Mutating a nanobody against a Deinococcus KTSC domain protein

The target was a KTSC domain-containing protein from Deinococcus: MQRTPVTSSVIKSAGYDPRTRVLEIELHNASVYRYYDLDSEAYQQFLDAPSKGTHLNQMIKPNYIYNEVTSDIEDEENHSLM

The starting nanobody, numbered sequentially along its chain, was: EVQLVESGGGLVQPGGSLRLSCTASGMISEKNTIGWYRQAPGNQRELAATILQNGKPRYADSVKGRFTISRDKNTVYLQMNSLKPEDTAVYYCHLFQIYTPYGPSTYWGQGTQVTVSS

The predicted pose of the binder on its target:
């Protein structure tokens, strides 16, 4: 998924795909998380938040199913596309 | 393989109550969410309520305080109180699973009609 840099002490970049309704978050420590079943309005609220790190922890993590993306998952996505 | 069986819809007067249920069967993985979306005539389908496998609920703002979602294993219940005409819609059971043979996957029920009318 394509991600855009954001200004945050915790979050390095974020990407959203409205077709799959997946938010992908890269942290400065290199961890990547995917939050599923998340509509465009929820993503817009994240983009508009005064602190994206606070919004992630208070409004997204408690309310959406998610996982950490591993090397195997990233490799499989690349194989499927190519 | 995955099936969602809904029940509990019907006709009710404003201020009334209904209880929906949905049972998911078949290949159900550990990381999932189950709940309801609703669609009024002429509108797009929208979230009403959903619940994670750990029991964490999430509600649309329009139903907070009136609807209560609960889950017992692969069966989910939606208690709908203080119903309003704007709650009139087809309510669809919705299952999302992260780990399936086809990757993250969404499943829908057949829908059950809820009508709130005087």
């Amino acid at each position: 998924m394509q991600r855009t840099p954001v200004t945050s002490s915790v979050i390095k970049s974020a990407g959203y795909d409205p077709r799959t309704r997946v938010l992908e978050i890269e942290l400065h420590n290199a961890s990547v998380y995917r939050y599923y079943d998340l509509d465009s309005e929820a993503y817009q609220q994240f983009l508009d938040a005064p602190s994206k790190g606070t919004h992630l922890n208070q409004m997204i993590k408690p309310n959406y199913i998610y996982n950490e993306v591993t090397s195997d998952i990233e490799d499989e996505e690349n194989h499927s596309l190519m | 393989e995955v099936q969602l069986v809904e029940s509990g819809g019907g006709l009710v007067q404003p201020g009334g109550s209904l209880r929906l249920s949905c049972t998911a069967s078949g290949m159900i993985s550990e990381k999932n969410t189950i709940g309801w979306y609703r669609q009024a005539p002429g509108n797009q389908r929208e979230l009403a309520a959903t619940i994670l496998q750990n029991g964490k609920p999430r509600y649309a703002d329009s139903v907070k305080g009136r609807f209560t979602i609960s889950r017992d294993k692969n069966t989910v219940y939606l208690q709908m109180n203080s119903l309003k005409p704007e709650d009139t819609a087809v309510y669809y059971c919705h299952l999302f699973q992260i780990y399936t043979p086809y990757g993250p996957s969404t499943y829908w029920g057949q829908g059950t009609q809820v009508t709130v009318s005087s």

All structures and changes in binding described here were computed, not measured.

The first step combined R58Y/I98V. The nanobody's R58, in CDR2, had rested against target N63 and Y64, and its I98, in CDR3, against target Y36, I65, Y66 and N67. The variant underperformed the starting design in silico. It could not be placed reliably on the target, leaving the cause unclear.

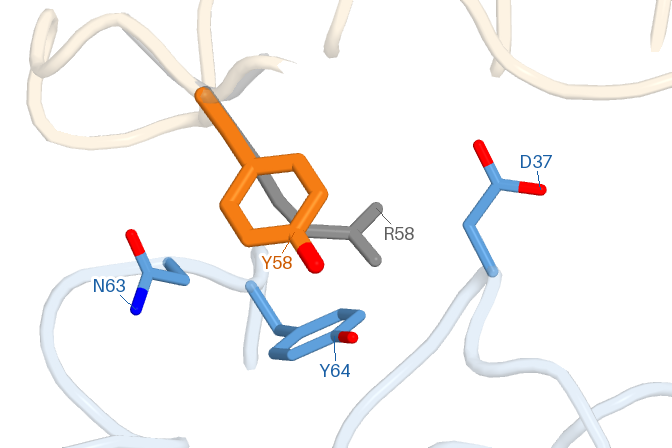
R58Y overlaid on the earlier pose near target D37, N63 and Y64, with the old side chain gray, the new one orange and target residues blue. In every panel, a dashed line is a polar contact in that particular model; the discussion ignores those that don't recur across predictions.

Next, F96G removed a CDR3 ring that lay against target Y36 and I65. Predicted affinity fell sharply. No dependable pose emerged, probably because glycine left these hydrophobic side chains uncovered and made the loop more flexible.

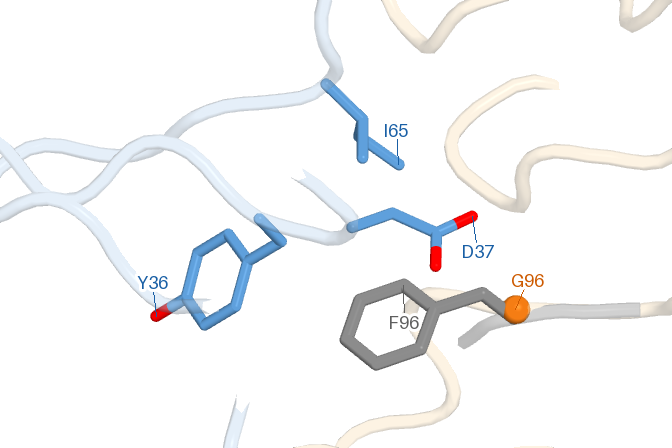
F96G overlaid on the earlier pose, with target Y36, D37 and I65.

R58K/I98V revisited the arginine beside target N63 and Y64 and the isoleucine on target Y36 and I65 to N67. The modelled interaction got stronger, and this became the best design so far. In a shifted pose, K58 hydrogen-bonded to the backbone of target N63, while V98 kept only N67. Nanobody T33, R45 and L52 gained target I65, M82 and Y64, respectively, and P104 left target Y36. Since the first variant also carried V98, lysine evidently suited position 58 better than tyrosine, perhaps because its flexible amine could reach a backbone carbonyl.

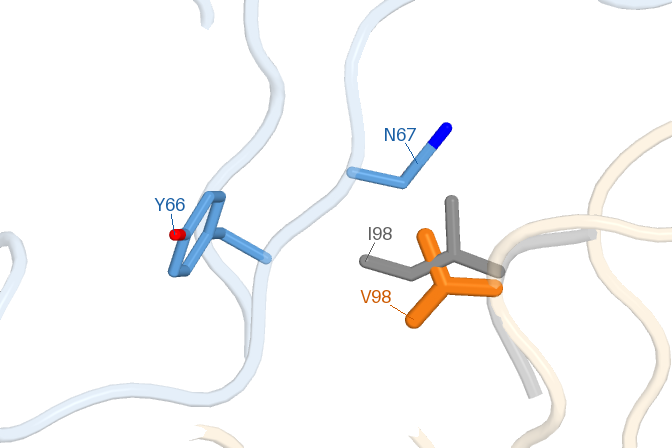
I98V beside target Y66 and N67, with the old binder overlaid on the new pose.

In that design, Q53 of CDR2 leaned on target Y66 and hydrogen-bonded to its backbone, while V98 touched target N67. Q53H/V98D replaced both and was expected to hurt badly. The pose became uncertain. Histidine may have missed the hydrogen bond, or the aspartate may have been costly to bury.

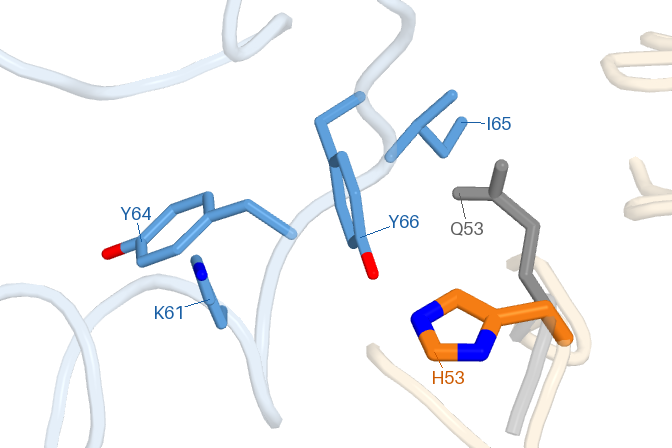
Q53H with target K61, Y64, I65 and Y66.

V98Y alone put a large ring in place of the valine touching target N67. Predicted affinity decreased. The tyrosine reached target Y66, N67 and E68, forming a backbone-to-backbone hydrogen bond with E68, but the pose moved. Nanobody T50 gained target I65, while T33, R45 and H94 lost target I65, M82 and L81. The local gains apparently did not repay the losses elsewhere.

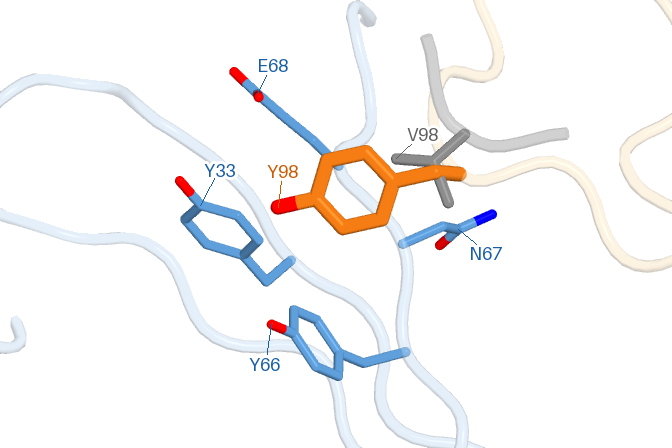
V98Y with target Y33, Y66, N67 and E68.

Q53V/N54L altered neighbouring CDR2 amides that hydrogen-bonded to the target backbone, at Y66 and P62 respectively. The modelled interaction became much weaker. No trustworthy pose remained, plausibly because hydrocarbon side chains cannot make such bonds.

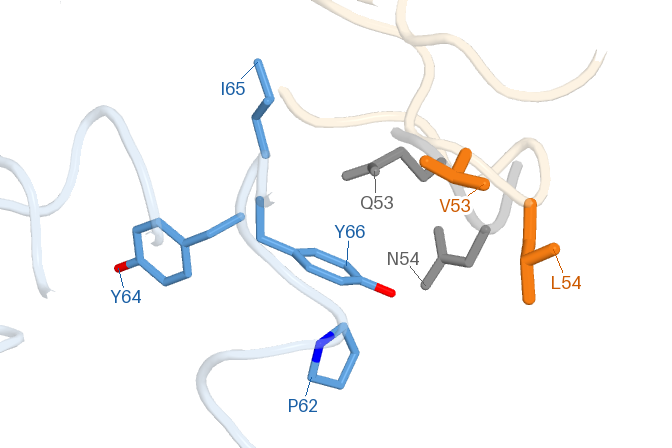
Q53V/N54L overlaid on the earlier pose, with target P62, Y64, I65 and Y66.

H94E changed the CDR3 histidine that sat against target L81. It underperformed by a wide margin in silico. The complex could not be modelled convincingly, and a carboxylate was probably a poor substitute for a ring beside leucine.

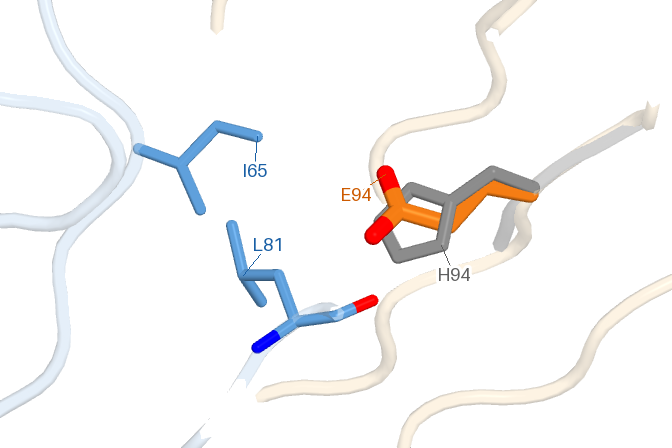
H94E overlaid on the earlier pose, with target I65 and L81.

The next step was F96N/G103H, both in CDR3. F96 by now contacted target Y36, I65, N67 and L81, whereas G103 only grazed target E74. Predicted affinity dropped steeply. The binder's placement was unresolved. Losing the phenyl ring was a likely cause, as with F96G, though the histidine may have contributed.

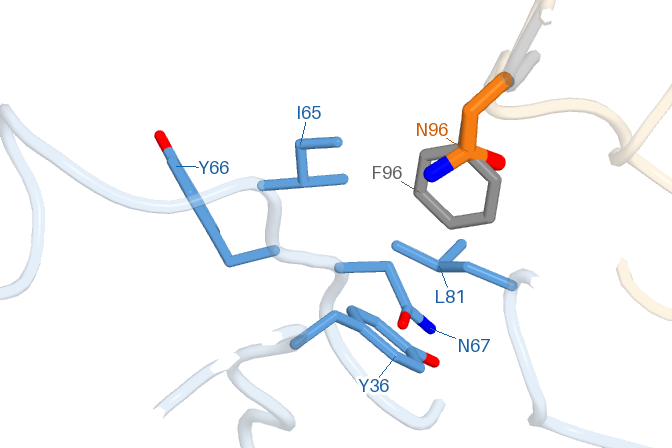
F96N overlaid on the earlier pose, with target Y36, I65, Y66, N67 and L81.

Q53F/P104N replaced the glutamine bonded to target Y66 and a CDR3 proline touching target N67 and E74. The pair was expected to hurt greatly. No reliable pose was found. Phenylalanine could not supply glutamine's hydrogen bond, but the effect of losing the proline could not be separated from this.

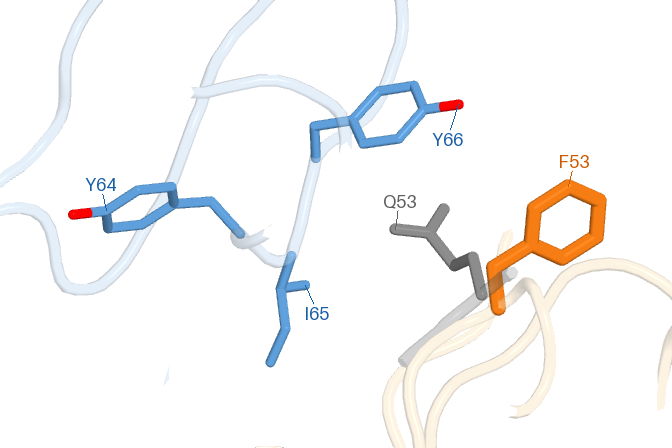
Q53F overlaid on the earlier pose, with target Y64, I65 and Y66.

T33S/Y99F trimmed a methyl group from the CDR1 threonine on target I65 and a hydroxyl from a CDR3 tyrosine that by then had no stable partner. The variant outperformed the best design so far in silico and replaced it. S33 still touched I65, F99 stayed free of lasting contacts, and V98 lost target N67. These contacts did not explain the gain, and neither mutation could be credited alone.

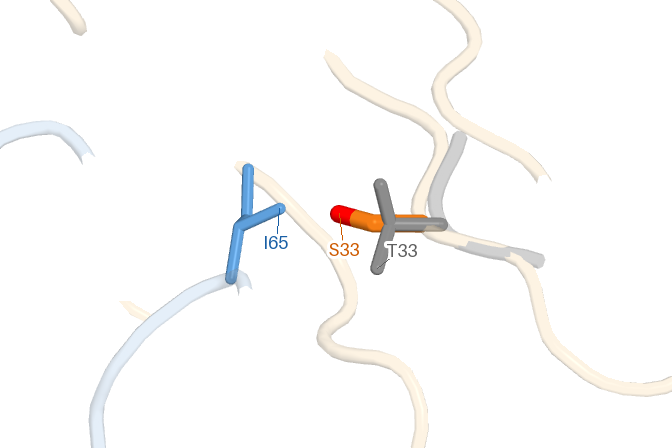
T33S beside target I65.

K58R/F96Y then changed the lysine bonded to the backbone of target N63 and the phenylalanine on target Y36, I65, N67 and L81. The modelled interaction got far weaker. With no credible pose to inspect, either the bulkier arginine or the added hydroxyl could have been responsible.

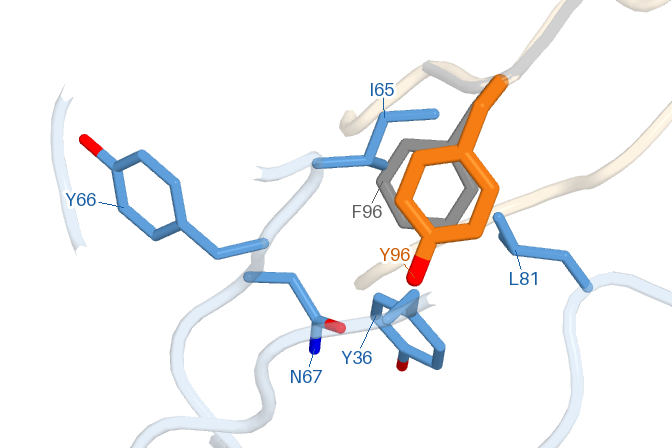
F96Y overlaid on the earlier pose, with target Y36, I65, Y66, N67 and L81.

Q53S/F96Y paired the same change to that phenylalanine with a shortening of the glutamine on target Y66. Predicted affinity decreased. The nanobody adopted a different pose, in which S53 merely brushed target I65. Y96 hydrogen-bonded to the backbone of target T20 and D37 and lay against R21, Y36 and D37. The hydroxyl thus found partners, but seemingly at the expense of the earlier arrangement.

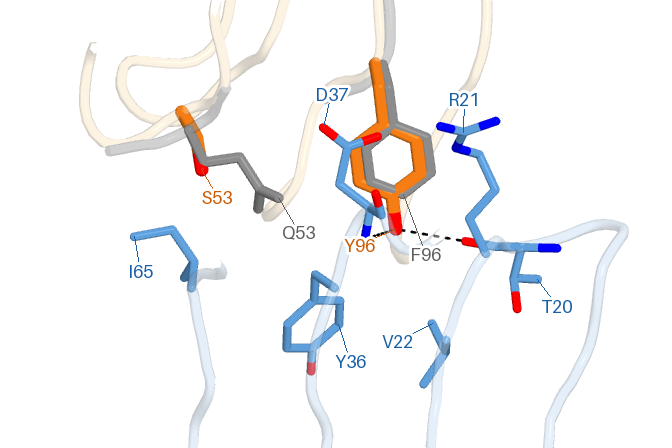
Q53S/F96Y with target T20, R21, V22, Y36, D37 and I65, the old binder overlaid on the new pose.

K31S/K58R exchanged a CDR1 lysine then lacking any persistent contact and the lysine bonded to target N63. This variant underperformed heavily in silico. Yet S31 hydrogen-bonded to the backbone of target Y66, R58 kept the N63 bond and added a salt bridge to target D37, and V98 gained target Y36, I65 and N67. As the pose shifted, however, nanobody framework residue Y37 lost its hydrogen bond and packing with target D37, and L52 left target Y64. Those contacts may have mattered more than the new ones.

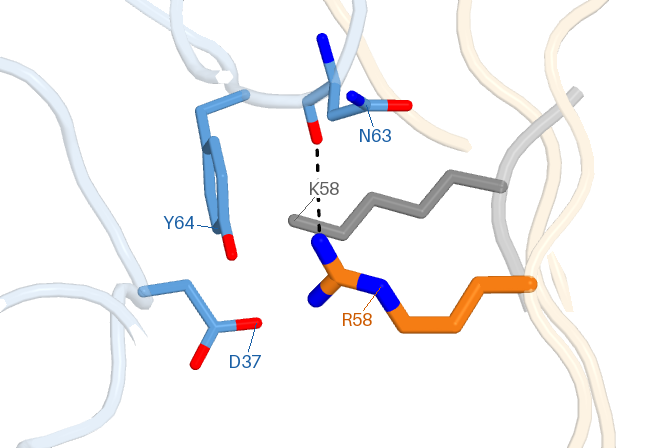
K58R with target D37, N63 and Y64.

Q97V/P104V placed valines in CDR3, at a glutamine with no regular target contact and at the proline touching target N67. Predicted affinity was essentially unchanged, so the pair was not kept. V97 found no steady partner, V104 stayed on N67, and nanobody Y102 settled against target E68, V69 and T70. The added packing brought no net benefit.

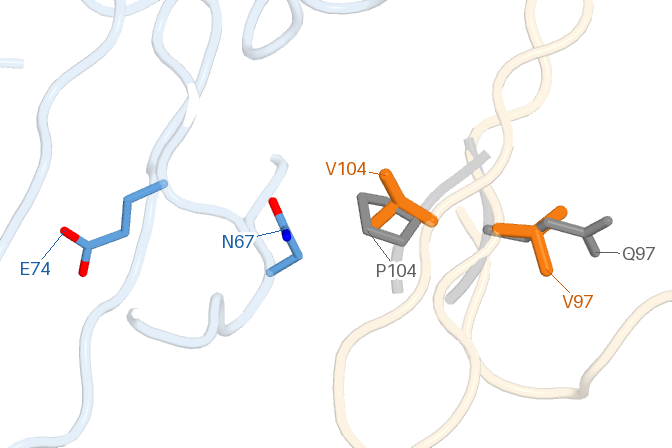
Q97V/P104V with target N67 and E74.

P104V was then made alone, again replacing the proline on target N67. The modelled interaction strengthened, giving a new best design so far. V104 held N67, and Y102 again reached target E68, V69 and T70. Releasing proline's backbone constraint may have let the loop lie along this stretch. By comparison, Q97V appeared to have cancelled the benefit in the previous step.

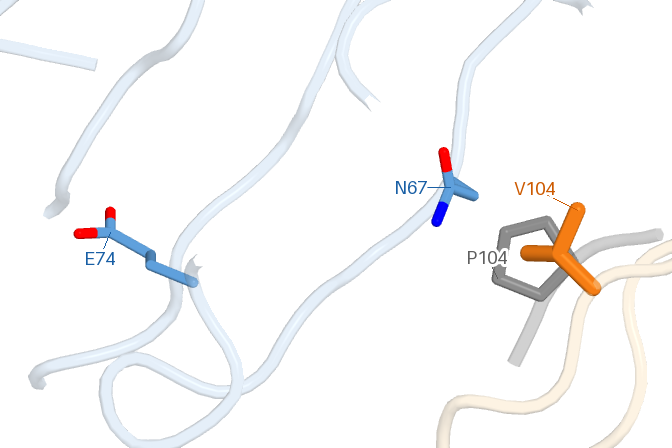
P104V with target N67 and E74.

On this background, F96Y by itself added a hydroxyl to the ring contacting target Y36, I65, N67 and L81. It was expected to hurt severely. No well-defined pose survived, suggesting that this largely hydrophobic site had little room for an extra polar group.

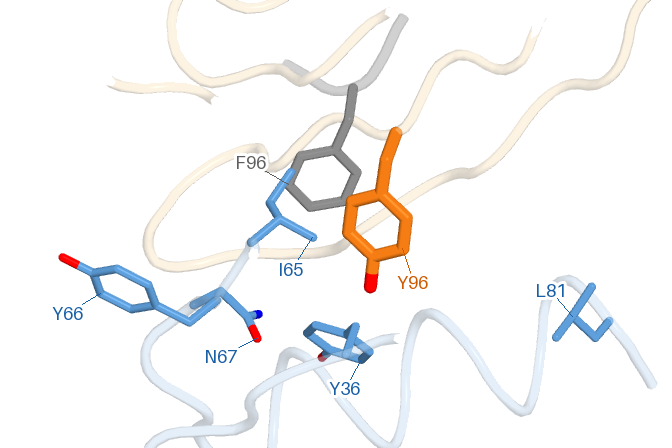
F96Y with target Y36, I65, Y66, N67 and L81.

F96Y/T106L combined that mutation at the same site with one at a CDR3 threonine that skimmed target L81. Predicted affinity was again far lower. The pose remained undetermined, so leucine's additional hydrophobic surface evidently did not compensate for the tyrosine.

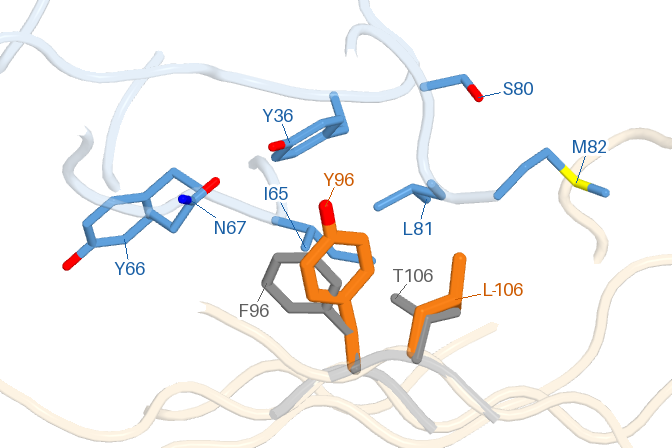
F96Y/T106L overlaid on the earlier pose, with target Y36, I65, Y66, N67, S80, L81 and M82.

The best design overall carried T33S/R58K/I98V/Y99F/P104V. It far outperformed the starting nanobody in silico, although its interface was predicted with only moderate confidence. Its sequence was: EVQLVESGGGLVQPGGSLRLSCTASGMISEKNSIGWYRQAPGNQRELAATILQNGKPKYADSVKGRFTISRDKNTVYLQMNSLKPEDTAVYYCHLFQVFTPYGVSTYWGQGTQVTVSS

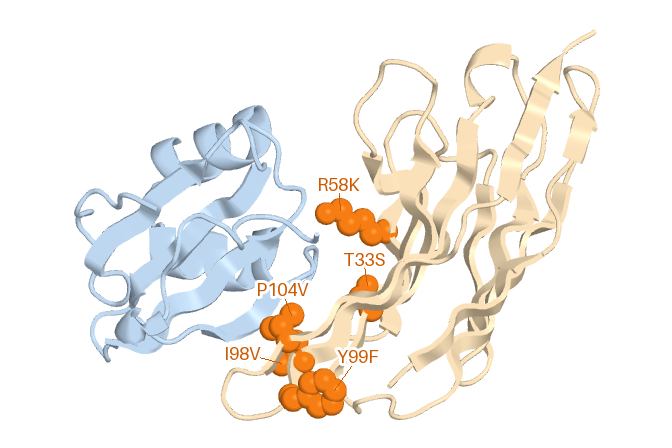
The final complex, with the target pale blue, the binder pale orange and side chains that differ from the start as orange spheres.

Against this target, the predictions favored a phenylalanine at nanobody position 96, covering target Y36, I65, N67 and L81. Around it, nanobody H94 met target L81, the small S33 met I65, L52 lay along N63 to I65, and framework W108 met M82. They also favored polar CDR2 side chains able to reach the target backbone, with Q53 bonding to Y66, N54 to P62 and K58 to N63. Nanobody K56 added a bond to target N63, and Y37 one to target D37. In CDR3, the preferred design had a compact valine at 98 and valine in place of proline at 104, with Y102 resting on target E68 to T70.

The predictions disfavored shrinking F96 or adding a hydroxyl to it, putting glutamate at 94, and putting tyrosine at 58 or 98. Every variant that replaced Q53 or restored arginine at 58 also lost predicted affinity, though always alongside another mutation. New hydrogen bonds or a salt bridge were not expected to help when they came with a shifted pose that gave up established contacts.